Picture a phenylalanine in a loop just past the end of a strand, with an arginine and a glutamate a few residues along. It belongs to our target, an OmpA-like domain-containing protein from unclassified Candidatus Rokubacteria.

Here is the target sequence: MENVQFESGRAEIQAKCADKIAKLAAWMNENRQVAIALDGHVDDTKANDNDPTLGGRRVSAVRGALIAAGIAPGRISAGTFGAREPVCRDATDECLALNRRVEVLGARP

And here is the starting design, a helical minibinder of 78 residues: MSIEEEIKKKIEEFKKKLEELEKLPPSDMKKLKFRIAKRDFYSLLNAVDKEPLSEEVKKMKEDFKEEIDKKVEEVMNE

The predicted pose of the binder on its target:
Amino acid sequence: MENVQFESGRAEIQAKCADKIAKLAAWMNENRQVAIALDGHVDDTKANDNDPTLGGRRVSAVRGALIAAGIAPGRISAGTFGAREPVCRDATDECLALNRRVEVLGARP
Amino acid sequence: MSIEEEIKKKIEEFKKKLEELEKLPPSDMKKLKFRIAKRDFYSLLNAVDKEPLSEEVKKMKEDFKEEIDKKVEEVMNE
């Protein structure tokens, strides 16, 4: 399952990510016993992304979009790693942008 | 109960939860539960990041961080 990326300092789901969320919801609707975890992440090297509430707000946006698509709330566990689990540690803007994300992990009961 | 006592209690609760999860047979659900447990512990780490903590409690946090990171990696590779 693919990550949902975010602009620096923002928690709004980008229009280019709408297809990913729709596909995730469709997959969950086709596999009704699947539960998922949504894990929020921030890039603490940028001042506007170094906000202790941002990871939570990012997962809330994704969770809300899935609920709006008909997914039962009890199938979604959401929380944040903050900045503690970067996927890319190079100092380039391209690398650091990869850390501004919500990760998705799914499992059947 | 002081903030440090609350943190110690939460870490012990995480340790007990981890022990119960280890009893599960290998499965995608086991992997999901371990990932959730790690994320919940990291939420505690983020929440107390700025607290002035004793060296004892700092060590407890770091020791359990190392433990849960290792166990989650092992479970993900089962």

All the structures and outcomes we discuss are model predictions, and none is an experimental measurement. Each variant is compared with its parent, the best design up to that point. The starting design cannot be placed on the target with confidence.

We begin in the binder's second helix with R39N, which is predicted to bind more weakly. A long, charged side chain becomes a short amide, but neither design docks reliably, so contacts cannot tell us why.

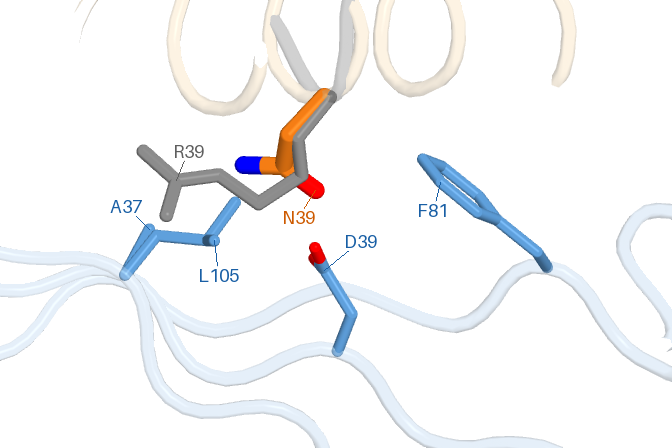
R39N near target A37, D39, F81 and L105, with the old binder laid onto the new pose; the old side chain is gray, the new one orange and the target blue. Throughout, dashed lines are the polar contacts of just the one model drawn; the discussion ignores those that don't recur across predictions.

I36L, in the same helix, is predicted to destabilize the complex. The mutation only moves a branch in a hydrophobic side chain, and with both poses uncertain, the cause stays open.

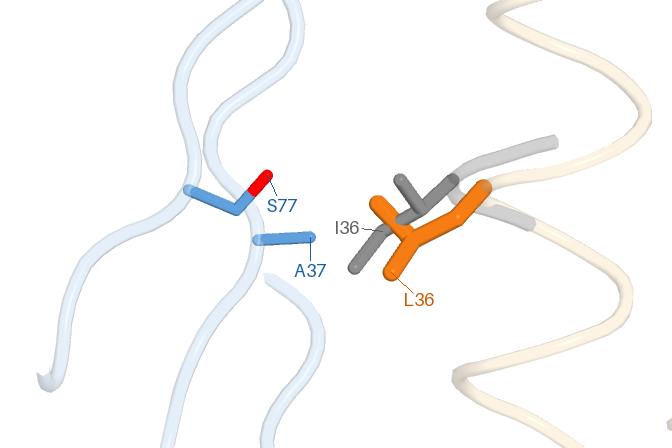
I36L beside target A37 and S77.

With R39V, predicted binding is weaker. Valine gives up arginine's reach and charge, though again there is no dependable pose to inspect. The starting design remains the parent.

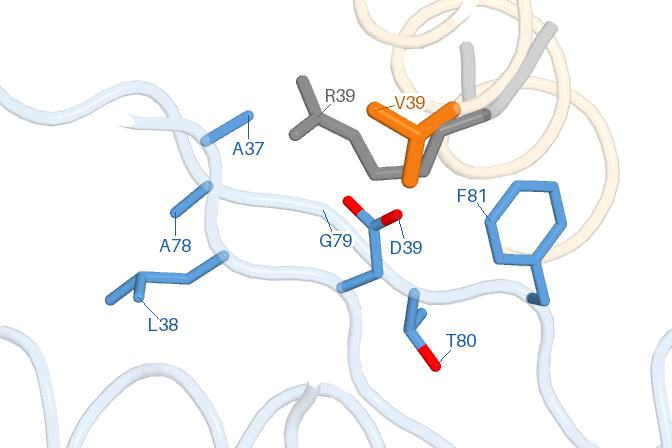
R39V with target A37 to D39 and A78 to F81.

K38R is predicted to bind more tightly. The binder now has a credible pose, in which its new arginine, on the second helix, forms a salt bridge with E85 in a target loop. Lysine is positive too, so the advantage probably comes from arginine's reach and its broad, hydrogen-bonding guanidinium group. This becomes the parent.

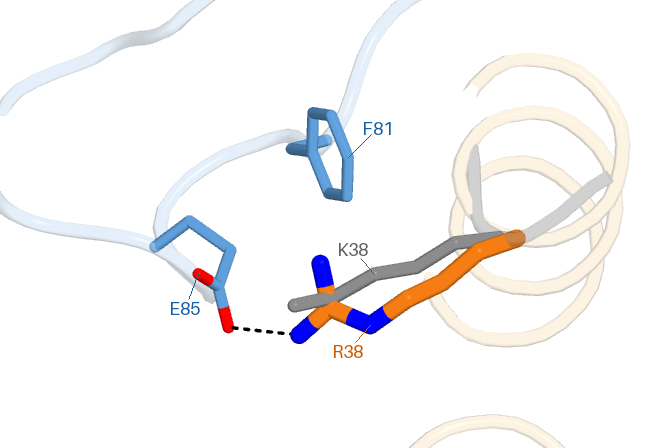
K38R with target F81 and E85.

L32F leaves predicted binding about the same. Leucine, on the second helix, rests against target L105 and A107, while the ring also covers A35, I36, A37 and G106 on the target's strands. However, binder M29 loses its contact with A107, which may offset the gain. We keep leucine.

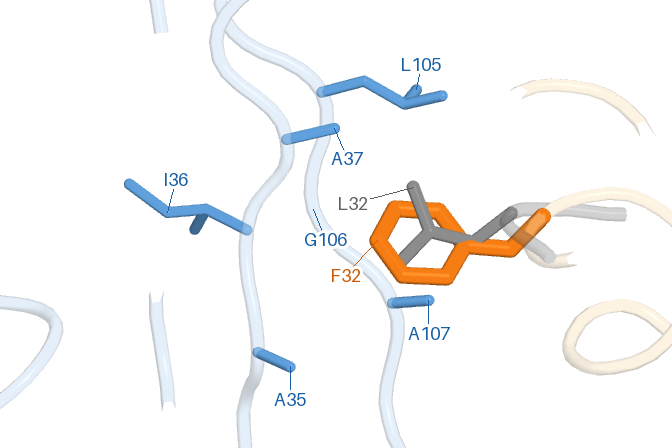
L32F against target A35 to A37 and L105 to A107.

In the third helix, M60A makes no real difference to predicted stability. Neither side chain touches the target consistently. Elsewhere, binder L32 picks up target A35, and binder N46 hydrogen-bonds to target R84 and the backbone of F81, but these bring no net benefit and the mutation is set aside.

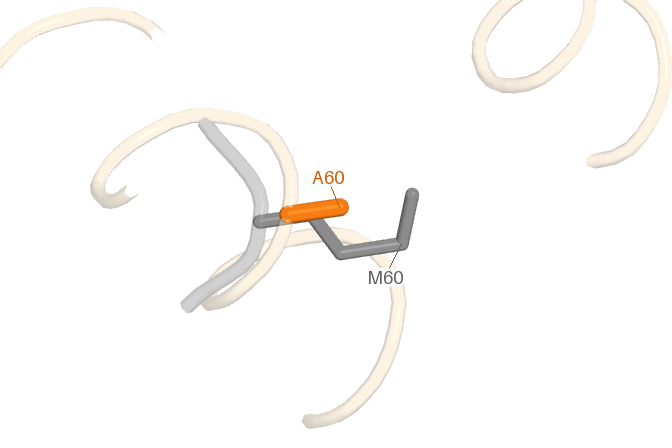
M60A, with no target residue close enough to be drawn.

R38Y is predicted to destabilize the complex. Tyrosine is large but neutral, so it cannot replace the salt bridge to target E85, and the pose becomes uncertain. Bulk alone does not appear to serve here.

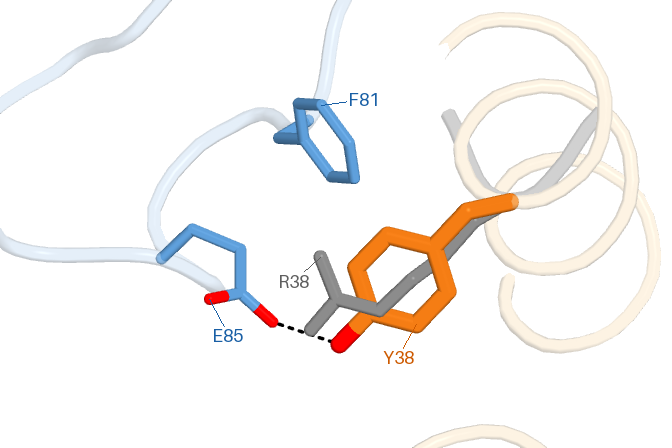
R38Y with target F81 and E85.

D28E is predicted to bind much more tightly. Aspartate, early in the second helix, only grazes target A107, and glutamate grazes both A107 and R108. The extra methylene may bring the negative charge nearer that arginine, but no salt bridge is seen, and such light contacts do not explain so large a gain. The parent is now D28E/K38R.

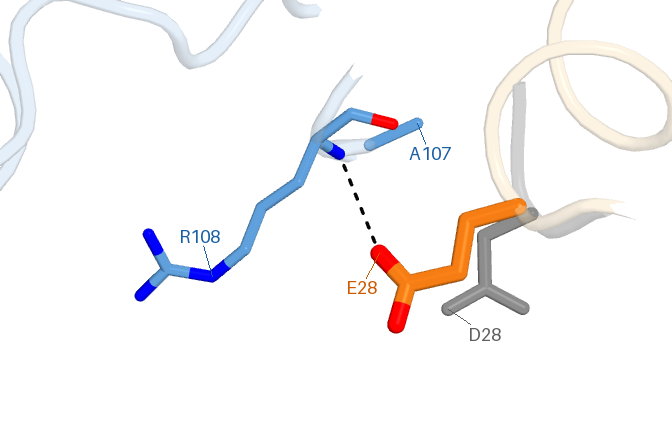
D28E near target A107 and R108.

For Y42F, predicted binding is essentially unchanged. Tyrosine, on the second helix, lies against target F81 and R84, and phenylalanine keeps those contacts while also touching E85. The ring seems to matter more than its hydroxyl. Tyrosine stays.

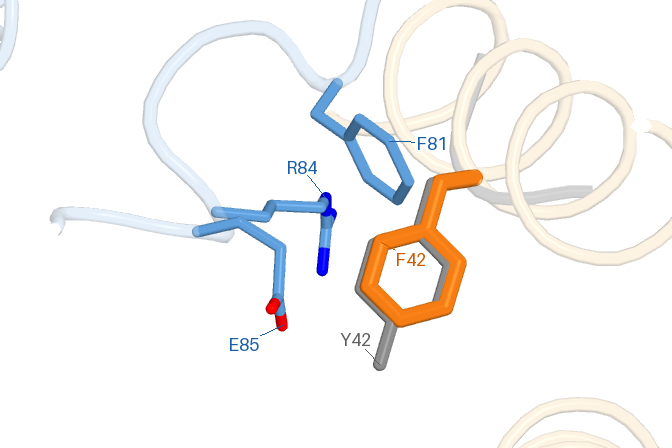
Y42F beside target F81, R84 and E85.

Now L32F on the current parent, where it is predicted to stabilize the complex greatly. As before, the ring extends leucine's contact with target L105 and A107 across A35, I36, A37 and G106. These small and hydrophobic residues suit a broad, flat side chain. Binder S43 also gains a backbone-to-backbone hydrogen bond with target T80, while binder R39 loses its bond to the backbone of target S77.

The two L32F variants differ only by D28E, so the value of the ring appears to depend on that neighbor, about a helical turn away. We carry D28E/L32F/K38R forward.

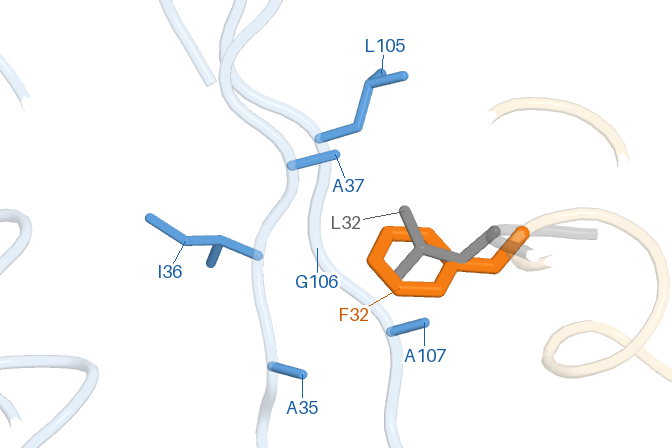
L32F against target A35 to A37 and L105 to A107.

R38N is predicted to bind far more weakly. The salt bridge with target E85 goes, and the binder no longer docks convincingly. Lysine, tyrosine and asparagine have each fallen short of arginine, suggesting that this position needs both the charge and the shape of the guanidinium group.

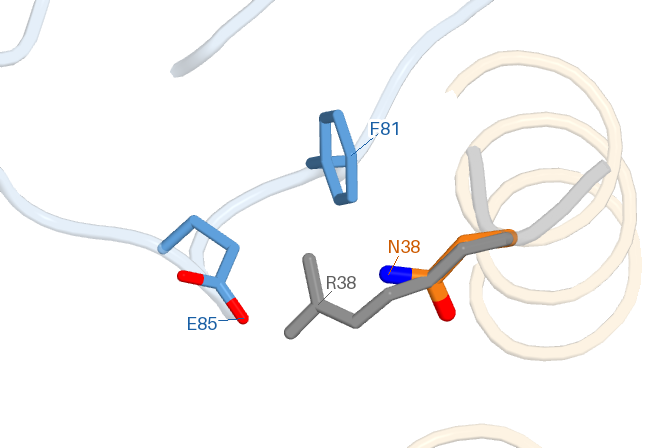
R38N with target F81 and E85.

R35S, in the second helix, is predicted to destabilize the complex severely. Arginine and serine alike only brush target L105. Binder R39 loses its packing against target T80, and binder N46 makes contact there instead. That may signal a shifted helix, but the direct contacts do not account for the loss.

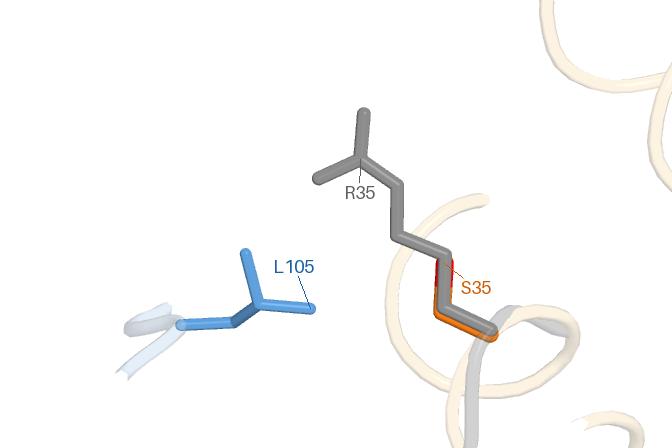
R35S near target L105.

When R39N is made on this parent, predicted binding is much weaker, and this time we can see what the arginine does. It lies along target D39 and the stretch from A78 to F81, forms a salt bridge with D39, and hydrogen-bonds to S77 and the backbone of target L38. The asparagine variant has no reliable pose. Like valine, asparagine is short and neutral, and presumably cannot span these partners.

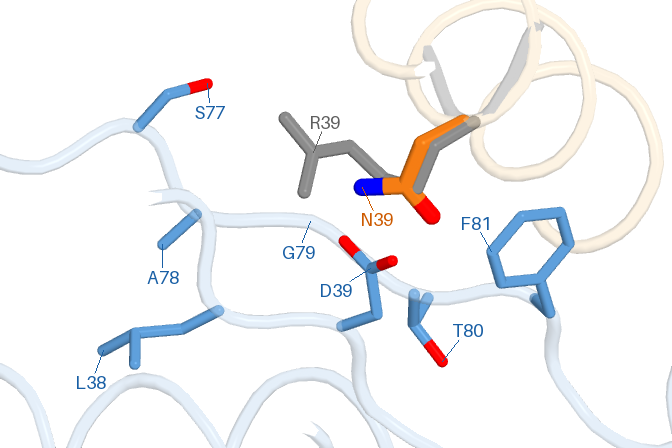
R39N with target L38, D39 and S77 to F81, the variant laid onto the parent's pose.

R35V is predicted to bind far more weakly. Arginine's slight contact with target L105 gives way to an uncertain pose. Since both serine and valine fare badly, the arginine may contribute through its positive charge or its greater preference for a helix, though the contacts establish neither.

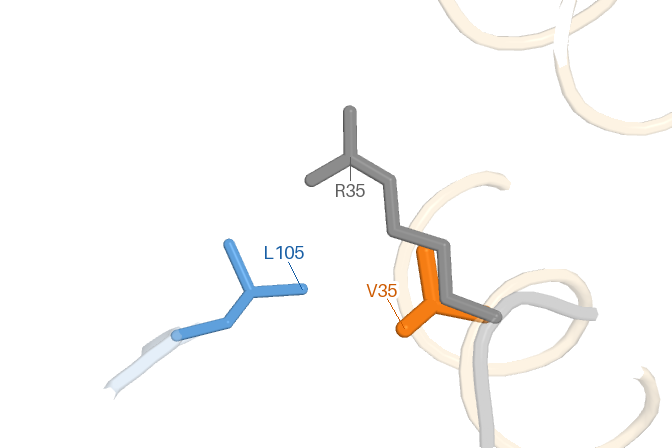
R35V near target L105.

K50G, in the loop after the second helix, has little effect on predicted stability. Neither residue makes a lasting contact with the target, which may be why losing the side chain is tolerated. The parent stands.

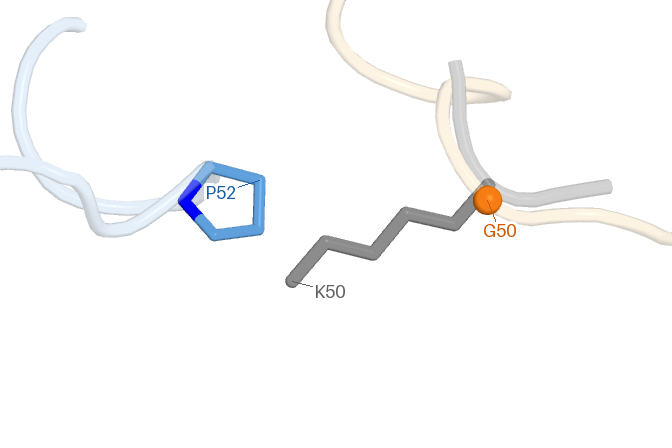
K50G near target P52.

S43L is predicted to destabilize the complex sharply. Serine, on the second helix, hydrogen-bonds to the backbone of target T80, and the two main chains are close enough to bond as well. With leucine, confidence in the pose is lost. It has no hydroxyl and is probably too bulky for so close an approach.

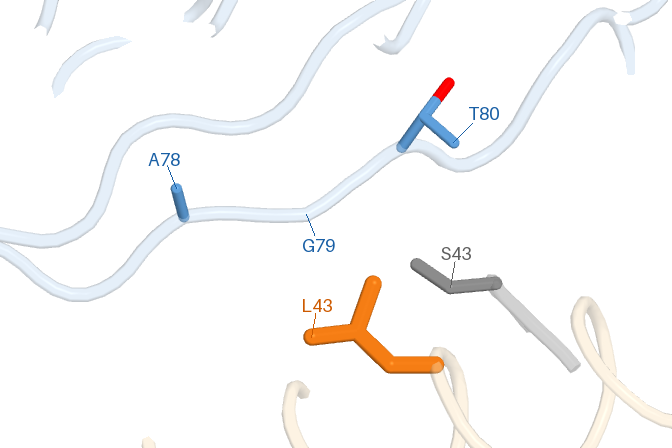
S43L with target A78, G79 and T80.

With L45F, the binder is predicted to bind much more weakly. Both side chains, late in the second helix, lie against target R84, so the contacts offer no clear explanation. The rigid ring may simply fit less well. We retain leucine.

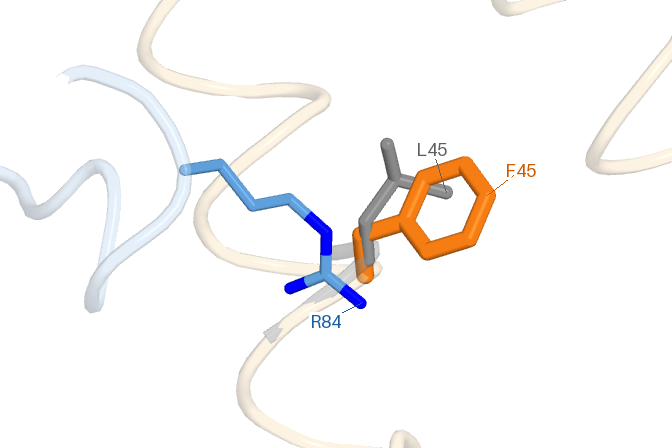
L45F beside target R84.

The best design overall is D28E/L32F/K38R, which has a confidently modelled interface and is predicted to bind far more tightly than the starting design.

Its sequence is: MSIEEEIKKKIEEFKKKLEELEKLPPSEMKKFKFRIARRDFYSLLNAVDKEPLSEEVKKMKEDFKEEIDKKVEEVMNE

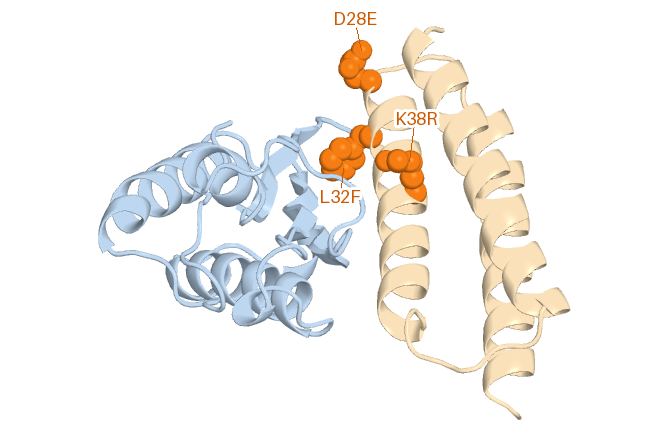
The final complex, with the target in pale blue, the binder in pale orange and the side chains that differ from the start as orange spheres.

So what does this target want? The predictions favor a helix laid across its strands and adjoining loops, with hydrophobic side chains at one end. Binder F32 covers the patch around target A37 and L105, flanked by M29 on target A107 to P109 and I36 on target A37 and S77. The phenylalanine shows its benefit when glutamate occupies binder position 28.

In the middle, the predictions favor arginine at binder positions 38 and 39, pairing with target E85 and D39 respectively, and at 35, for reasons that remain unclear. Binder position 42 takes either tyrosine or phenylalanine against target F81 and R84, and 43 suits a small hydrogen-bonding serine beside target T80. At the far end, binder L45 rests on target R84, binder D49 forms a salt bridge with it, and binder N46 bonds to the backbone of target P52, although those last two positions were never varied.

Binder positions 50 and 60 seem tolerant. What the predictions argue against is replacing the arginines at 35, 38 and 39 with neutral residues, or adding bulk at 43 and 45.